# Designing a minibinder for an Mss4-like protein

The target is an Mss4-like protein from Tremellomycetes.

Target sequence: MSAPSQADILAALQSQGSLRAKNPPKTVPHAHLASSAPDSLTNTAAEGSSSSTRTNSRKLYCPREGCSCVIIGPGAAEWIEADASLIPAEEGSPFTNDKITPSRGYWFVTGSPFAFDNIGFSRAVEVAEALPASAPGVEGATGRVKWLICAECDLGPLGWSFEGGKEAWLAVDRLRYEDK

Starting binder: QNFGEPEYRIRRSLINFLKNYVRDNPDYDEEDLEELFEAFKDYFDDDIQKFLREFIEELEEELLRRR

Computed backbone of the complex, before any changes:
């Protein structure tokens, strides 16, 4: 078997989106759906199921308006809730305007980083203070934090993962959603 | 502002490349995998290279289950 060519490698790594796409997908911010159609964020619970396991019913997009980057497709992430976040509240965040309200919802992505359609991972970083145990993934984490970032436009943090781990959490209020 | 430039990126094109690699090279061996990972080493850190190998193994297992 022959090694892949440089052209094959570069094609595998190339950008998939454009800020000037001719027919950009229609997307809406989380706040719009949270106020007008909150149940539309998740798939309806299976018939006869008592499980609260829910998955994303919509494609998840980069939060930057006009970015067409699909972060993850429908059904690939599980809805969970938690009382804390690792995302620093005092970052000059482009995701909030007048009032910062901590997100309680997260899209849980597990199994592999390859469950994402498009995602960027920051360099692993040491967090100087003890991490809040009630934030997703902190209990049981054995590595440093890696921030999730849009693979196309570098906007972030969208969420986090841990060095060496296969799990990731996207903050629901840091994404745009497929407009159905 | 951004929280920093990504250290590495996962793209749909990369996922498709890996699926095609496994499909089109069913007799690959460890030397082939090392050559593949060497070709990508400057684009990924060691953490992601481990996950690449695991992903390739999962794709191979899926193909065997469907035979």

All structures and binding effects here are computed, so experiments might show something different.

1. How is predicted binding affected by leucine in place of the binder's Arg11? Negatively, and by a lot. In the starting design, our reference for now, this loop arginine lies against target Ser15 and Ala151, hydrogen-bonds to the Ala151 backbone and forms a salt bridge with Glu152. Leucine's side chain cannot make polar bonds, which may matter, but the variant has no reliable pose to inspect. The reference stays.

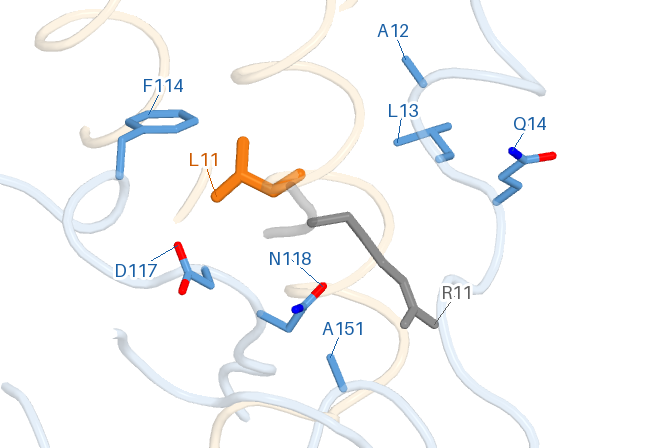
Leucine (orange) in place of Arg11 (gray), overlaid on the earlier pose, with target residues in blue, including Ala12, Gln14 and Ala151. Only one of the repeated predictions is pictured each time, with dashes for its possible hydrogen bonds; some don't hold up in repeat predictions, and the text doesn't count them.

2. True or false: asparagine in place of the binder's Gln1 weakens predicted binding. False, it strengthens it. Neither residue keeps steady contact with the target. Binder Ala39 newly touches target Pro4, but the contacts do not really explain the gain. This variant becomes the reference.

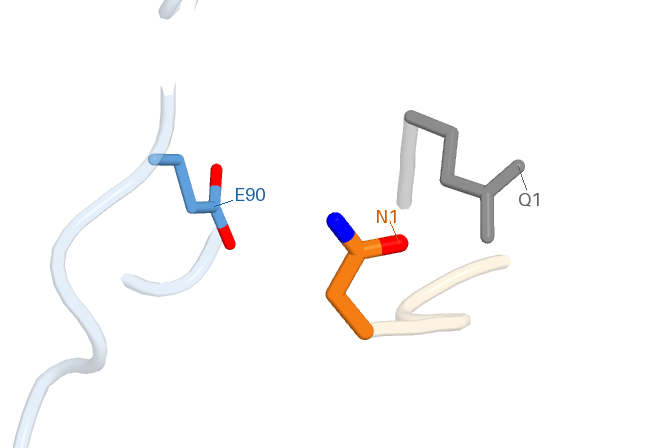
Asparagine in place of Gln1 near target Glu90, with the old binder overlaid on the new pose.

3. Does valine in place of the binder's Ser13 compromise predicted binding? Yes, severely. In the first helix, serine hydrogen-bonds to the backbone of target Ala12. Valine rests against target Ala12, Leu13 and Gln16 without that bond, and neighboring binder Leu14 loses its own backbone bond to Ala12. The site seems to want a hydrogen-bond donor, so the swap is dropped.

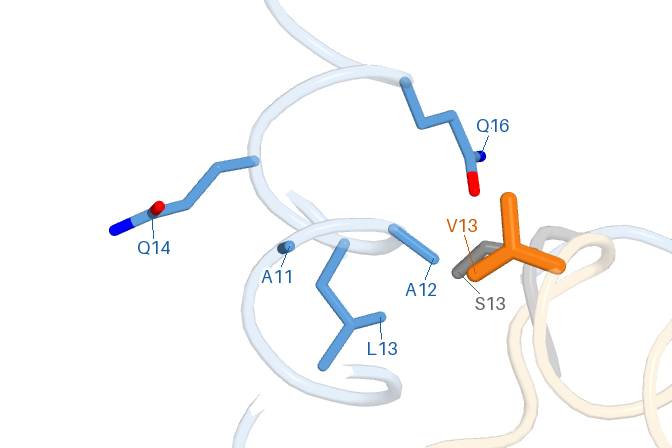
Valine in place of Ser13, beside target Ala12, Leu13 and Gln16.

4. Judge the variant with phenylalanine in place of the binder's Glu35: does predicted binding drop? Yes, it drops. The glutamate, in the second helix, only grazes target Met1 and Ala3. The ring settles on Ala3, but binder Tyr21 loses a hydrogen bond to the backbone of target Ser2, and binder Ala39 leaves target Pro4. The new contact apparently does not repay these losses, and glutamate stays.

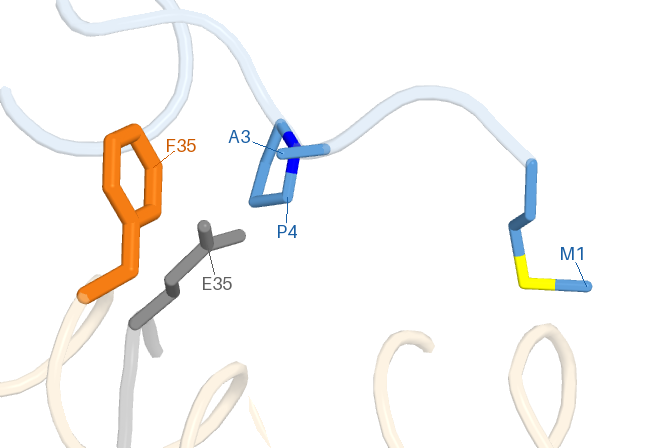
Phenylalanine in place of Glu35, near target Met1, Ala3 and Pro4.

5. Would I regret ordering tyrosine in place of the binder's Phe51? Probably; predicted binding gets much worse. From the third helix, phenylalanine touches target Pro113, Phe114 and the loop from Gly164 to Lys166. Tyrosine adds hydrogen bonds to that loop's backbone but loses Phe114, while binder Ala39 and Phe40 lose contacts farther away. The extra bulk may shift the binder. The reference is unchanged.

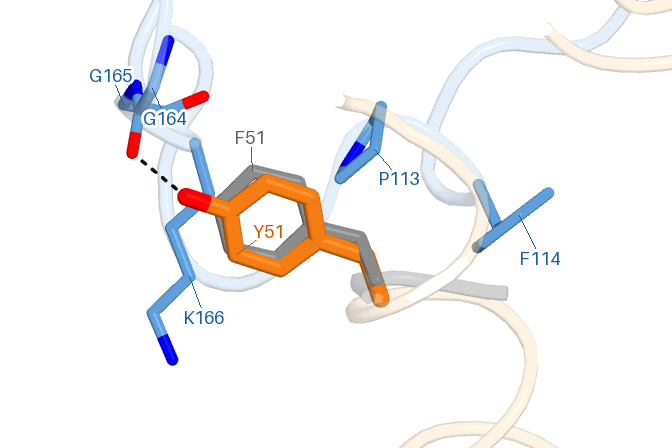
Tyrosine in place of Phe51, with target Pro113, Phe114 and Gly164 to Lys166.

6. What does alanine in place of the binder's Ile15 do to predicted binding? It harms it greatly. This first-helix isoleucine leans on target Asp117, whereas alanine has no lasting target contact. The backbone bond from binder Leu14 to target Ala12 also disappears, suggesting that the larger side chain helps seat the helix. Isoleucine is kept.

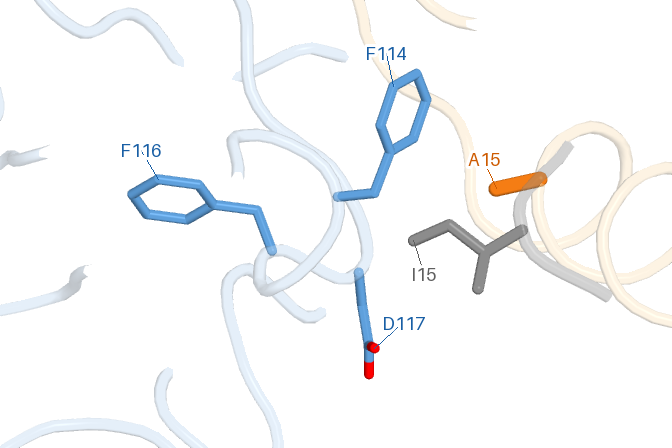
Alanine in place of Ile15, near target Phe114, Phe116 and Asp117.

7. True or false: alanine in place of the binder's Phe51 makes for a weaker binder in the model. False, it makes a stronger one. Alanine gives up the target's Gly164 to Lys166 loop but still touches Pro113 and Phe114. Binder Ser13 also gains contact with target Gln16 and a hydrogen bond to the Gln14 backbone. Together with the tyrosine result, this suggests a tight spot where a small residue fits best. This is the new reference.

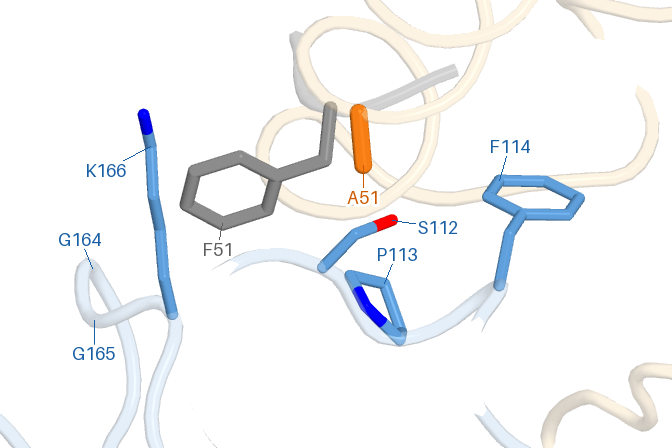
Alanine in place of Phe51, with target Pro113, Phe114 and Gly164 to Lys166.

8. Do threonine in place of the binder's Arg11, methionine in place of Leu14 and glutamate in place of Lys19 together compromise predicted binding? No, they roughly match the reference. Threonine loses the salt bridge to target Glu152 but hydrogen-bonds to the backbone of target Ala12. Methionine keeps leucine's backbone bond to Ala12 and also reaches target Leu13 and Phe114. Position 19 stays off the interface. Gains and losses could be cancelling, and none of the swaps is kept.

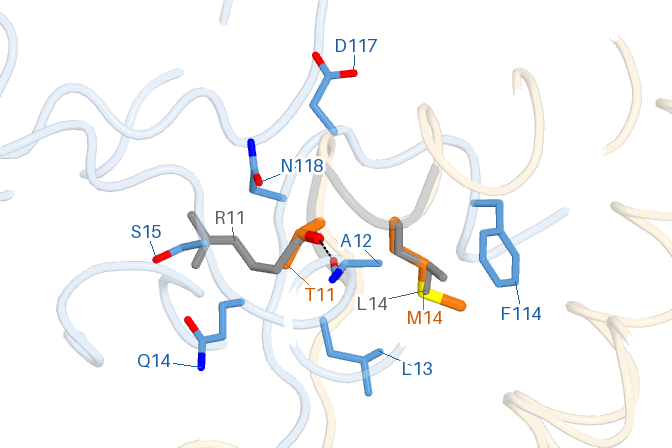
Threonine in place of Arg11 and methionine in place of Leu14, near target Ala12 to Ser15 and Phe114.

9. Judge leucine in place of the binder's Glu35: does predicted binding fall? Yes, it falls. Glutamate only skims the start of the target chain, while leucine sits on target Ala3. As with phenylalanine, binder Ala39 loses target Pro4, and here binder Phe40 also loses target Ala12. A greasy contact at this edge again seems to cost packing elsewhere, so the reference stands.

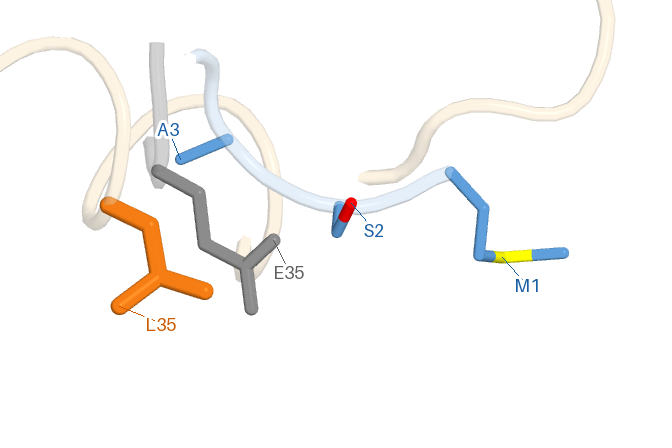
Leucine in place of Glu35, beside target Met1, Ser2 and Ala3.

10. Would I regret ordering alanine in place of the binder's Asn2, glutamate in place of Tyr43 and serine in place of Asp47? Very likely; predicted binding is far worse. Position 2 hardly reaches target Gly156 either way. In the second helix, tyrosine covers target Ile9 and Leu13, but glutamate keeps only Leu13 and brings a charge to a greasy patch. In the third helix, serine loses aspartate's salt bridge to target Lys146 and its hydrogen bond to the Gly164 backbone. Either loss could matter, but the blame cannot be divided. All are discarded.

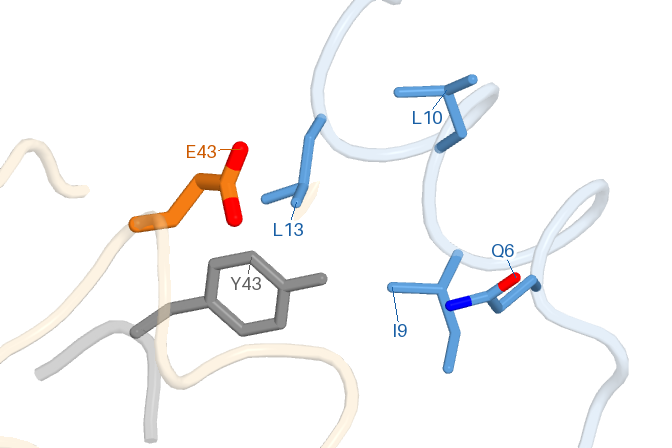
Glutamate in place of Tyr43, facing target Gln6, Ile9, Leu10 and Leu13.

11. How does predicted binding respond to aspartate in place of the binder's Ile10? Very badly. This strand residue pairs its backbone with target Ile119 and sets its side chain against target Pro113 and Phe114. The variant yields no trustworthy pose, plausibly because burying a charge on that nonpolar surface is costly. Isoleucine remains.

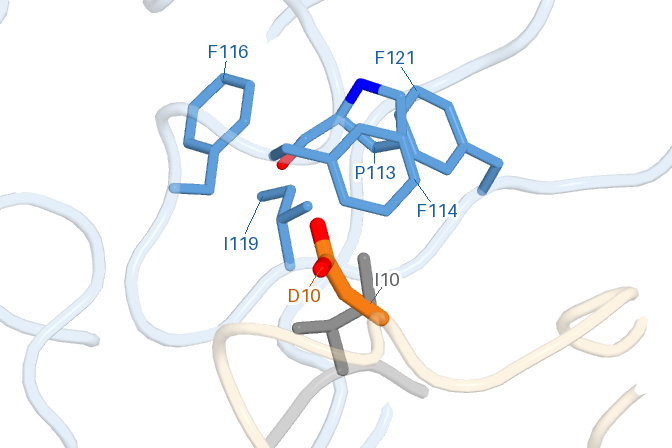
Aspartate in place of Ile10, near target Pro113, Phe114, Ile119 and Phe121.

12. True or false: threonine in place of the binder's Arg11, on its own, weakens predicted binding. False; it barely shifts. Arginine's bonds to target Ser15 and Glu152 give way to a hydrogen bond with the target Ala12 backbone and packing against Gln14 and Ser15. The salt bridge thus looks dispensable, and leucine's earlier result may reflect a need for some polar side chain. The reference is retained.

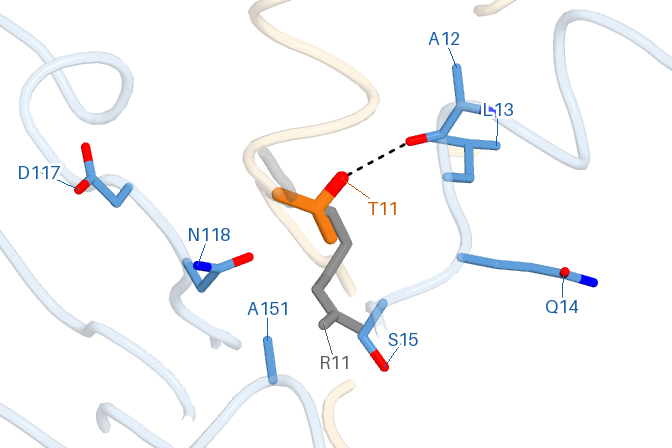
Threonine in place of Arg11, with target Ala12, Gln14, Ser15 and Ala151.

13. Does tryptophan in place of the binder's Phe17 compromise predicted binding? No, it is about level. From the first helix, either ring lies against target Pro4, Asp8 and Ala12. There appears to be room for the larger one but nothing more for it to reach, and phenylalanine stays.

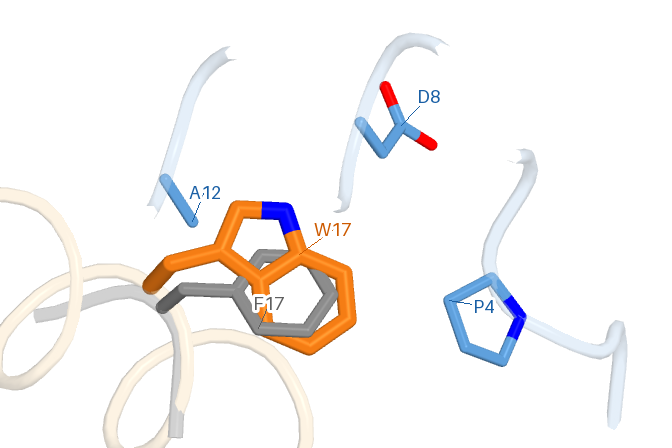
Tryptophan in place of Phe17, against target Pro4, Asp8 and Ala12.

14. Judge valine in place of the binder's Arg12: does predicted binding decline? Yes, it declines. At the start of the first helix, both residues make backbone hydrogen bonds to target Asp117 and Asn118. Only arginine also packs against Asp117 and pairs with its charge, which probably accounts for the difference. The swap is dropped.

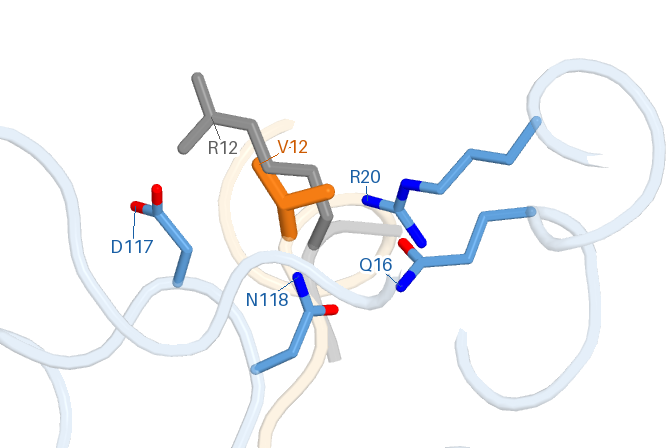
Valine in place of Arg12, near target Asp117 and Asn118.

15. Would I regret ordering alanine in place of the binder's Glu7, threonine in place of Arg11 and arginine in place of Ser13? No, predicted binding improves. Alanine preserves the strand's backbone bond to target Phe121 and its contact with Arg123, which binder Tyr8 now hydrogen-bonds to. Threonine again trades target Glu152 for the Ala12 backbone. Arginine gives up serine's bond to Ala12, keeps the one to the target Gln14 backbone and adds one to Gln16. Threonine alone was neutral, so the gain may come from either other swap or from the combination. All three enter the reference.

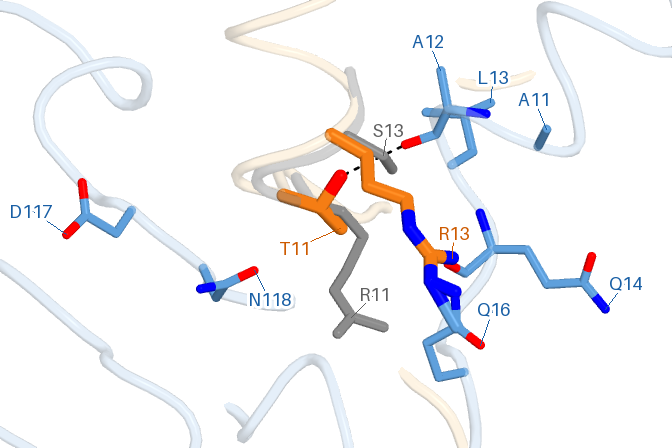
Threonine in place of Arg11 and arginine in place of Ser13, near target Ala12, Gln14 and Gln16.

16. On this reference, how is predicted binding affected by leucine in place of the binder's Glu35? It isn't, really. Glutamate now rests on target Ala3, and leucine only brushes it. The losses elsewhere that accompanied this swap before do not recur, so its cost seems to depend on the rest of the design. Glutamate is kept.

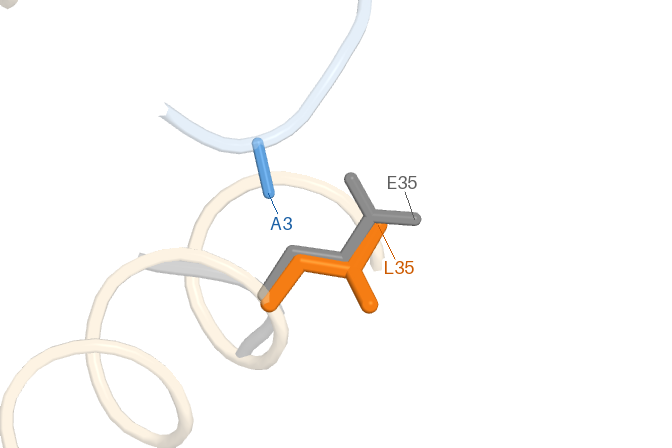
Leucine in place of Glu35, beside target Ala3.

17. True or false: serine in place of the binder's Phe17 weakens predicted binding. True, it becomes weaker. Serine touches target Asp8 and Ile9 but no longer covers Pro4 and Ala12, and binder Asn25 and Glu35 lose target Met1 and Ala3, respectively. Since tryptophan was tolerated, a broad nonpolar side chain seems to help hold this end of the target. The reference stays.

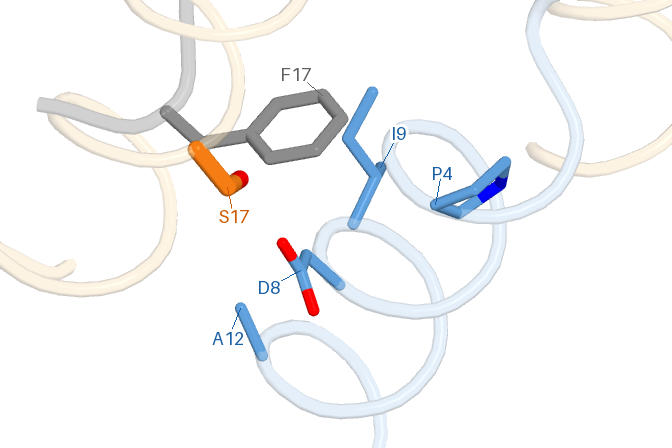
Serine in place of Phe17, with target Pro4, Asp8, Ile9 and Ala12.

The best design is variant 15, which carries Asn1, Ala7, Thr11, Arg13 and Ala51. It has a confidently modelled interface and is predicted to bind far better than the starting design.

Final binder: NNFGEPAYRITRRLINFLKNYVRDNPDYDEEDLEELFEAFKDYFDDDIQKALREFIEELEEELLRRR

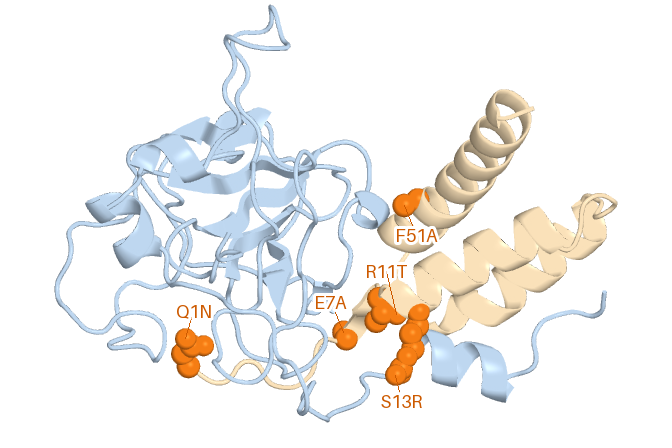
The final complex, with the target in pale blue, the binder in pale orange and side chains that differ from the start as orange spheres.

The predictions favor a binder whose strand, at positions 7 to 10, pairs with target Ile119 and Phe121, and whose nonpolar side chains surround target Pro113 and Phe114. On the binder, that means isoleucine at 10 and a small residue at 51, supported by Leu14, Ile48, Leu52 and Phe55. Ile15 is worth keeping too, although it has no steady target contact in the final model. Against the target's first helix and the segment before it, they favor an aromatic ring at binder position 17 and, less certainly, Tyr43.

Among polar contacts, they favor arginine at binder position 12 for target Asp117, hydrogen-bond donors at 11 and 13 for the target stretch from Ala12 to Gln16, and possibly Asp47 for target Lys146. The binder swaps they argue against are aspartate at 10, leucine at 11, valine at 12 or 13, alanine at 15, serine at 17 and tyrosine at 51. A greasy residue at 35 brings no predicted benefit.